Designing a minibinder for a bacterial intradiol ring-cleavage dioxygenase domain-containing protein

Target sequence: MATLSDTKEPGEPLRVNGRVFAPDGTTPAAGVLLYVYHTDAGGRYNRWPGTGPRLKGWMKTGADGRYEYRTIRPAAYPGGTTAAHVHTQMWGPGVPPQYGADLLFEGDPHLTDEERRRSAGSGRFAFVRPAQRDAQGTWRAVHDIRLKSSGDRFEDNTMHGLTPCGVRP

Starting binder: MTLEEALKKVESMNNEEILAAMMDFVDERGLSQEQYDQIESLYDVDLTPEELKAIAKSYFKFVEKLSQ

The predicted pose of the binder on its target:
């Protein structure tokens, strides 16, 4: 389990767990390296524009494809129209470098009808997820991810993590 | 080091050597200093040699494409 924020980080505590699956949608994908990053409680990746995200972390899937991380709930960009989201970049054996579907949260006023429809049509890989508080008051969400058989094109070279450039908005 | 050389050499490297090669490869191409910190943070992930070799090969190809 990775920890993306310390205990002093402003925001509502969140734990996300899930499984990564091969492109067939049924075979768990072991040994997948995940890079996860998102905005803080103010909707910013960092204090300074153009700087890489400060709420970020690396983790590897287990033999059963499971992963887990602890953080705070991301906020939407100030003054923007884009739903709050978490980005996941994936690498590994037989894994062309790629983004998984962004994690979005049910009830976000910025969710588009298109996002709702795509998520509803994705079965277990629905990416607009309910979050519920556990007994400790921590939000819990499940995010199962299906690998693509081909990687993403990084035409703008803004993908972060192992890439040398930028942050994907 | 050329992309072809890096892809060949990684097969005989341990994890420490692979991470150093990834750092050197990006540095030789004049790309962001921030990448040292990102690559170095992979020490905190319990990657097997096979897992890291696969990641490094993809990384070398990605960096080579960026430098062109």
């Amino acid at each position: 389990m990775a920890t993306l924020s310390d205990t002093k980080e402003p925001g509502e505590p969140l734990r996300v767990n899930g499984r990564v699956f091969a492109p067939d949608g049924t075979t768990p994908a072991a040994g997948v390296l995940l890079y996860v990053y998102h905005t803080d409680a103010g909707g910013r990746y960092n204090r300074w524009p153009g700087t890489g995200p400060r709420l970020k972390g690396w983790m590897k899937t287990g033999a059963d494809g499971r992963y887990e991380y602890r953080t705070i709930r991301p906020a939407a960009y100030p003054g923007g129209t884009t739903a709050a989201h978490v980005h996941t970049q994936m690498w590994g054996p037989g894994v062309p470098p790629q983004y998984g579907a962004d994690l979005l949260f049910e009830g976000d006023p910025h969710l588009t009808d298109e996002e709702r429809r795509r998520s509803a049509g994705s079965g277990r890989f629905a990416f607009v997820r309910p979050a519920q508080r556990d007994a400790q008051g921590t939000w819990r969400a499940v995010h199962d991810i299906r690998l693509k058989s081909s990687g993403d094109r990084f035409e703008d070279n803004t993908m972060h993590g192992l890439t040398p450039c930028g942050v994907r908005p | 080091m050329t992309l072809e050389e890096a892809l060949k050499k990684v097969e005989s490297m341990n994890n420490e050597e692979i991470l150093a090669a990834m750092m050197d490869f990006v540095d030789e191409r004049g790309l962001s200093q921030e990448q040292y910190d990102q690559i170095e943070s992979l020490y905190d992930v319990d990657l097997t040699p096979e897992e890291l070799k696969a990641i490094a090969k993809s990384y070398f190809k990605f960096v080579e494409k960026l430098s062109q």

All complexes described here are computer models, and the binding outcomes are predicted from them rather than measured.

1. The first round pairs Q35L, in the binder's helix 3, with F62Q, in helix 4, and is predicted to weaken binding greatly. Neither original residue holds a lasting contact with the target, and the variant cannot be placed reliably. Contacts therefore offer no explanation, and the two effects cannot be separated.

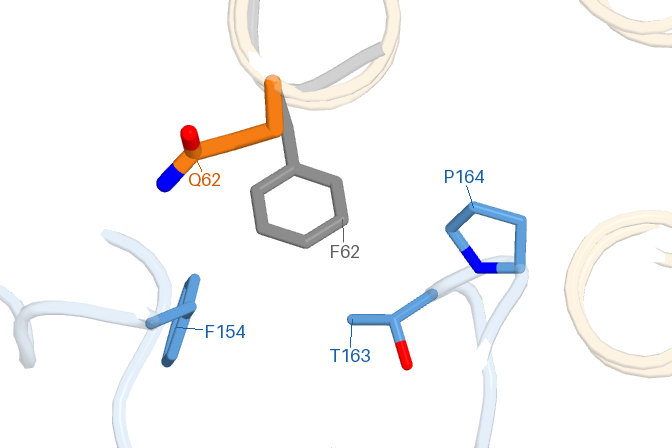
F62Q overlaid on the earlier pose near Phe154, Thr163 and Pro164, with the old side chain gray, the new one orange and target residues blue. Only one of the repeated predictions is pictured each time, with dashes for its possible hydrogen bonds; the text goes by what most predictions agree on, which may be fewer bonds.

2. Replacing two helix 4 residues, A54S and Y59D, is expected to reduce affinity sharply. Neither Ala54 nor Tyr59 consistently touches the target, and the variant finds no dependable binding position. Serine and aspartate both favor helices less than the residues they replace, so the binder's own structure may suffer.

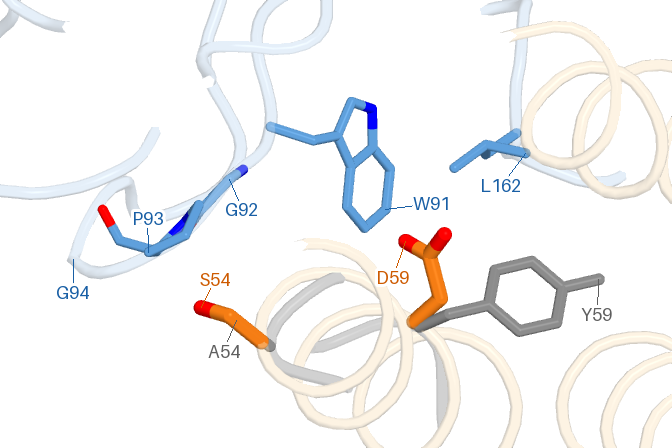
A54S and Y59D overlaid on the earlier pose, near target Trp91, Pro93 and Leu162.

3. With L31M in a loop and S41G in helix 3, the binder ranks higher. Position 31 stays out of contact, while Gly41 grazes target Trp58, which Ser41 did not. The binder adjusts its position: its Glu34 meets target Gly52, and its Gln38 gains contact with target Tyr35 and a backbone hydrogen bond with Trp58. Removing the serine side chain may let helix 3 settle closer, although neither replacement is tested alone. Both are carried forward in the best design so far.

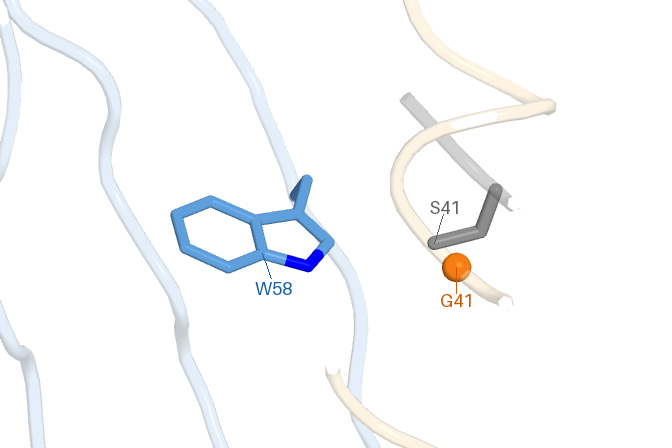
S41G beside target Trp58.

4. Q35L in helix 3 combined with S58T in helix 4 ranks far lower than the best design so far. Leu35 brushes target Thr163, and Thr58 keeps the serine's contacts with target Trp91 and Pro97. As the binder moves, its Phe62 reaches target Leu162, but its Ile55 loses target Trp91. That lost hydrophobic contact may contribute to the drop.

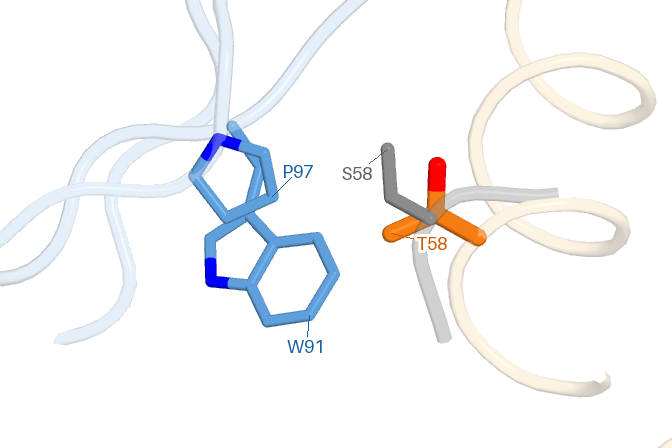
S58T beside target Trp91 and Pro97.

5. On its own, Q35L is predicted to weaken binding substantially. Neither glutamine nor leucine makes a persistent target contact here, yet the binder docks differently. An exposed hydrophobic side chain might favor another arrangement, but the contacts do not show why. This replacement could account for much of the loss in round 4.

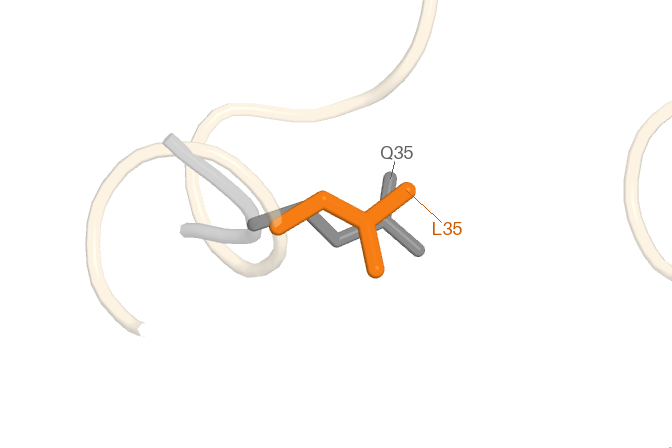
Q35L with the old binder overlaid on the new pose and no target residue near enough to draw.

6. S58T alone is expected to reduce affinity. Threonine lies against target Trp91 and Pro97 just as serine does, and the binder even gains contacts with target Gly161 and Leu162. The contacts leave the decline unexplained, though a side chain that branches next to the backbone may fit this helical site less comfortably.

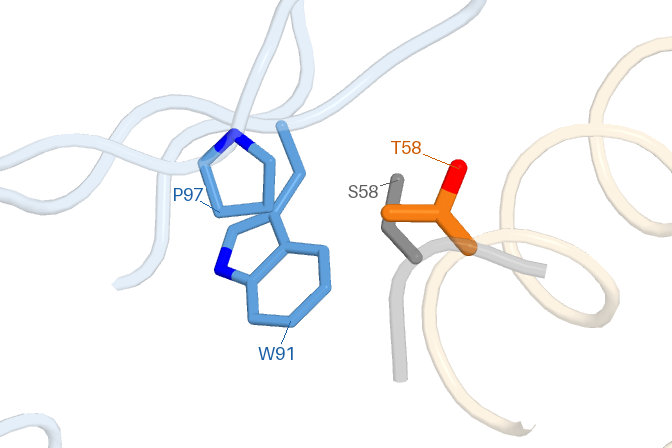
S58T with target Trp91 and Pro97.

7. Tested singly, F62Q ranks much lower. In the best design so far, the ring of Phe62 rests on target Phe154 and Met159. With glutamine, the binder adopts another pose, hydrogen bonding to target Lys56 and the backbone of Thr51 and Pro53. These polar bonds apparently cannot make up for an aromatic ring on a hydrophobic patch.

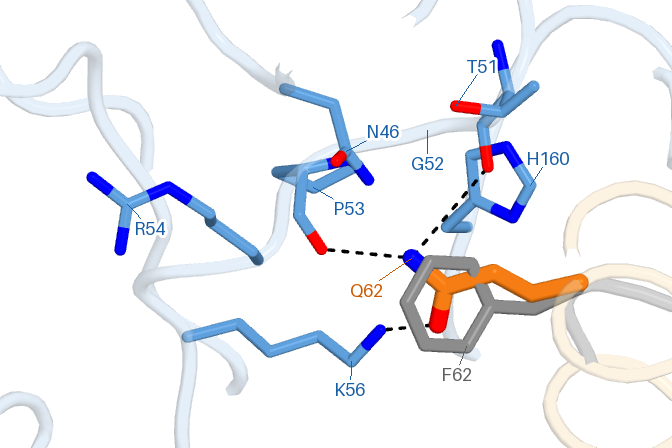
F62Q with the old binder overlaid on the new pose, near target Thr51, Pro53 and Lys56.

8. A large loss of affinity is predicted for I55T in helix 4. Ile55 nestles against target Leu33 and Trp91, whereas the threonine variant has no reliable placement. Threonine is smaller and carries a hydroxyl group, which is probably costly to bury between nonpolar side chains.

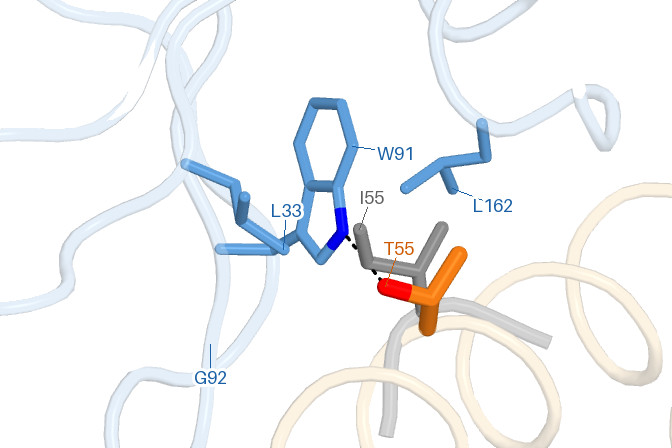
I55T near target Leu33 and Trp91.

9. Together, E34R in helix 3 and Y59V in helix 4 are predicted to weaken binding. Arg34 keeps the glutamate's contact with target Gly52 and adds a hydrogen bond to the backbone of target Thr51. Val59 only skims target Trp91, against which Tyr59 rested, although binder Phe62 now reaches that ring. Losing the tyrosine's broad surface is a plausible cause, but the arginine may share responsibility.

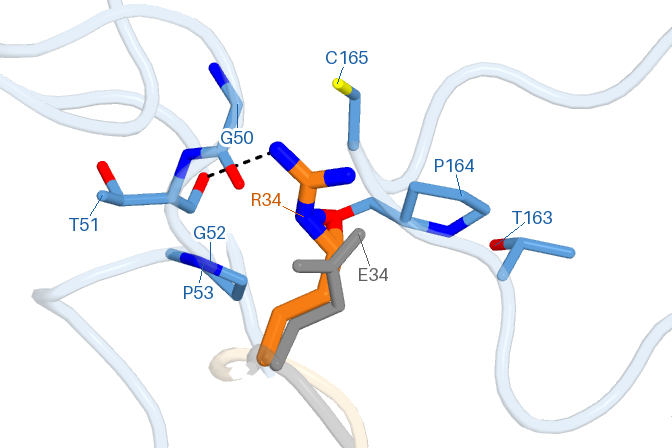
E34R near target Thr51, Gly52 and Pro53.

10. Q38E, in helix 3, is expected to reduce affinity severely. Gln38 lies against target Tyr35 and Trp58, makes a backbone hydrogen bond with Trp58, and hydrogen bonds to target Gln89. Glu38 only brushes target Arg54 and Lys56, in a different pose. Glutamate has nearly the same shape, but it is charged and its side chain cannot donate a hydrogen bond, so it probably suits this aromatic site poorly.

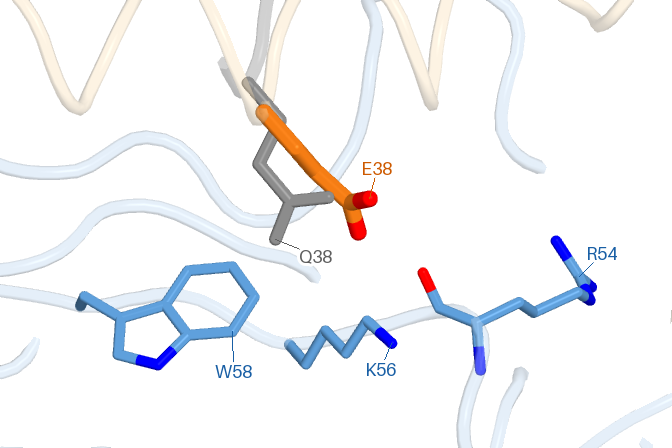
Q38E with the old binder overlaid on the new pose, near target Arg54, Lys56 and Trp58.

11. At the same position, Q38L ranks far lower. Leucine touches target Trp58, Gly161 and Leu162, but the hydrogen bonds and the Tyr35 contact disappear. Binder Leu42 trades target Trp58 for Leu33, and binder Val45 takes over from Leu47 on that same leucine. Binder Asp37 gains a salt bridge with target Lys56. Since neither glutamate nor leucine substitutes, the site seems to need glutamine's neutral, hydrogen-bonding amide.

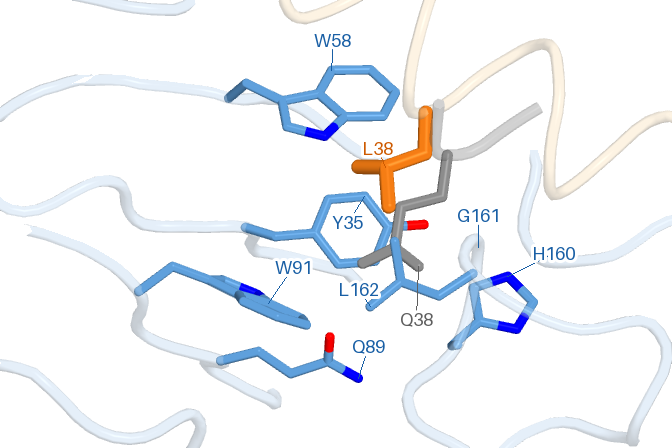
Q38L among target Tyr35, Trp58, Gln89 and Leu162.

12. Pairing Q38E with K61E in helix 4 is predicted to weaken binding markedly. Position 61 stays clear of the target with either charge. In a displaced pose, Glu38 hydrogen bonds to target Tyr35, touches Leu162 and forms a salt bridge with Lys56, but it lacks the glutamine's links to Trp58 and Gln89. Binder Glu34 also loses target Gly52. Q38E was already costly alone, so little can be concluded about K61E.

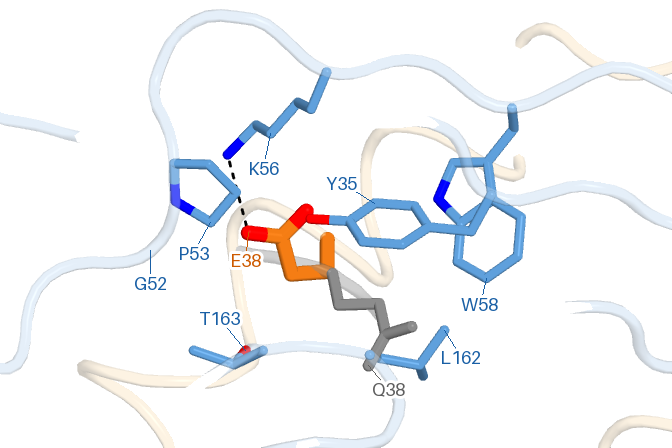
Q38E near target Tyr35, Lys56, Trp58 and Leu162.

13. The combination of D37L in helix 3 and L66N in helix 4 ranks much lower. Asp37 lightly touches target Gly52 and Lys56, while Leu66 has no regular target partner. The variant yields no trustworthy complex. Removing a negative charge near the lysine or disturbing helix 4 could matter, but these sparse contacts do not settle it.

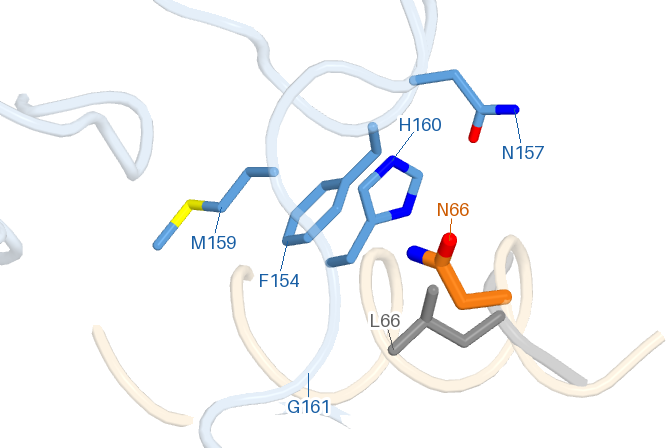
L66N overlaid on the earlier pose, near target Phe154, Asn157 and Met159.

14. I55V, in helix 4, is expected to enhance affinity. Valine preserves the isoleucine's contacts with target Leu33 and Trp91, and binder Phe62 now also meets Trp91. A side chain shorter by one carbon may let the helix seat better. Valine resembles threonine in size, so the contrast with round 8 suggests that this site must stay nonpolar. I55V joins L31M and S41G in the best design so far.

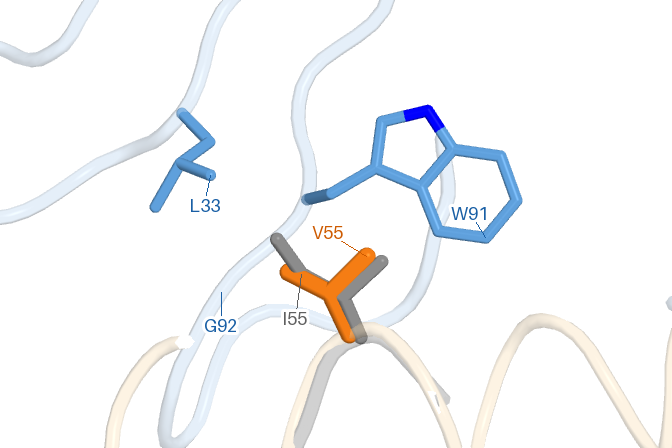
I55V beside target Leu33, Trp91 and Gly92.

15. A21L, in helix 2, leaves predicted binding essentially unchanged and is not kept. Neither alanine nor leucine engages the target. Binder Phe62 loses its contact with target Trp91 at no evident cost, which cautions against crediting that contact alone for the gain in round 14.

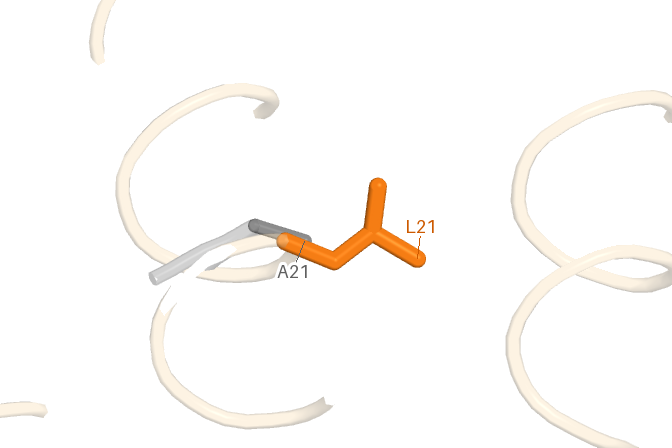
A21L, with no target residue near enough to draw.

16. Reversing a charge in helix 4 with E51K is predicted to weaken binding drastically. Glu51 lies against target Lys60 and Pro93 and forms a salt bridge with the lysine. The variant cannot be positioned with any certainty. The likely reason is that an attraction between opposite charges gives way to repulsion between lysines.

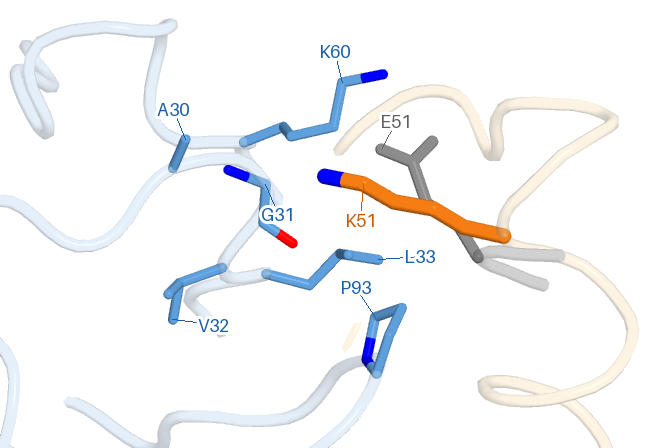
E51K overlaid on the earlier pose, near target Lys60 and Pro93.

17. With E34A in helix 3, the binder ranks about the same, so glutamate is retained. Glu34 touches target Gly52 and Leu162, whereas Ala34 meets target Met159. The binder moves somewhat, bringing its Gln38 to Met159 and taking its Lys65 off target Phe154. These exchanges appear to balance, suggesting that the charge at position 34 is dispensable.

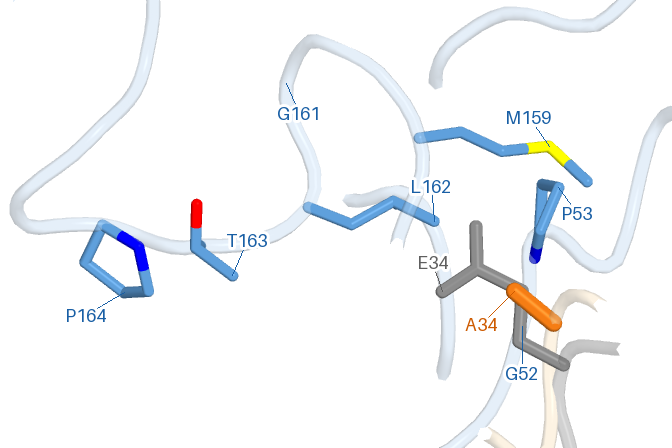
E34A near target Gly52, Met159 and Leu162.

18. Q38E, now in the design carrying Val55, is expected to reduce affinity greatly. Glutamine's contacts with target Tyr35, Trp58 and Gln89 give way to a salt bridge with target Lys56 in another binding arrangement. As in round 12, the new charge pair seems a poor exchange for the amide's interactions.

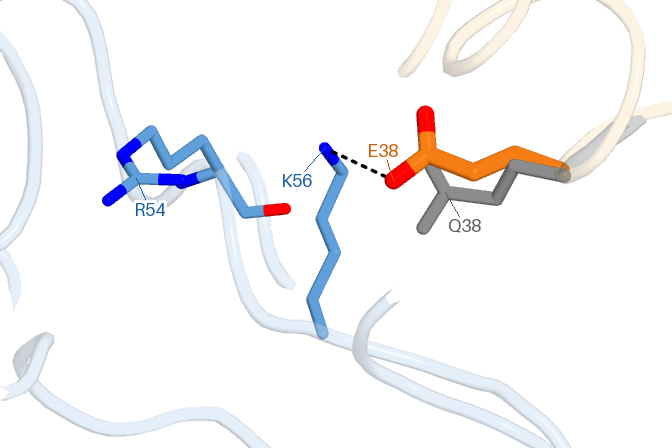
Q38E with the old binder overlaid on the new pose, near target Arg54 and Lys56.

19. Applied to the best design so far, Q35L with F62Q ranks far lower. Position 35 swaps a glancing contact with target Leu162 for one with Lys56. Phe62 sits among target Trp91, Phe154, Met159 and Leu162, while Gln62, in a rearranged complex, hydrogen bonds to target Lys56 and the backbone of Thr51 and Pro53. This echoes round 7, although either replacement could drive the loss, since each was costly alone.

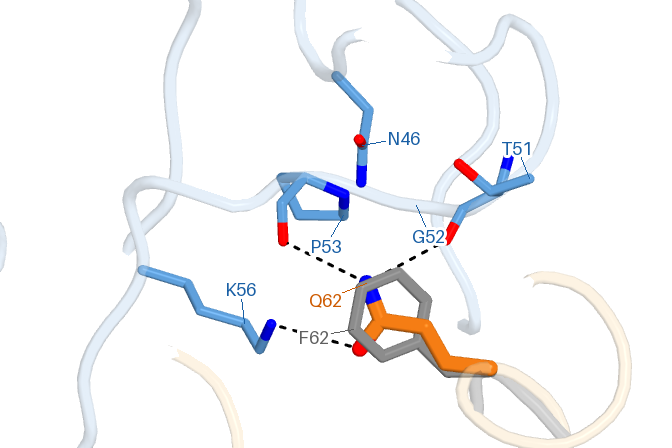
F62Q with the old binder overlaid on the new pose, near target Thr51, Pro53 and Lys56.

The best design overall comes from round 14 and carries L31M, S41G and I55V. It ranks far higher than the starting binder, and its interface is modeled with confidence.

Final binder: MTLEEALKKVESMNNEEILAAMMDFVDERGMSQEQYDQIEGLYDVDLTPEELKAVAKSYFKFVEKLSQ

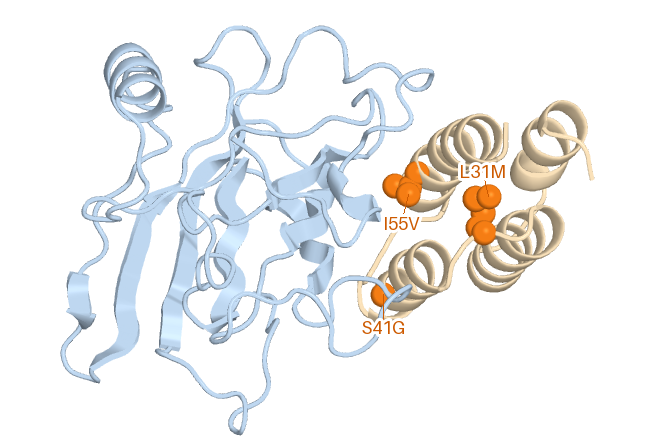
The final complex, with the target pale blue, the binder pale orange and side chains that differ from the start as orange spheres.

Against this target, the predictions favor a binder whose helix 4 covers the hydrophobic surface around target Trp91. Binder position 55 needs a nonpolar side chain against target Leu33 and Trp91, with valine preferred to isoleucine. Position 62 favors phenylalanine against target Phe154, Met159 and Leu162. Serine suits position 58 better than threonine, and tyrosine appears useful at 59, though it was never replaced alone.

Polar interactions are favored at specific sites: the binder's neutral Gln38 by target Tyr35, Trp58 and Gln89, and its acidic Glu51 opposite target Lys60. Binder Leu42, Val45, Asp46 and Leu47 add contacts with target Trp58, Lys60 and Leu33, but were not varied. Gly41 and Met31 are supported only as a pair, and positions 21 and 34 tolerate leucine and alanine, respectively.

The predictions argue against polar replacements at binder positions 55 and 62, glutamate or leucine at 38, lysine at 51, and leucine at 35. They also discourage giving up established contacts for new bonds to target Lys56, which repeatedly accompany weaker predicted binding.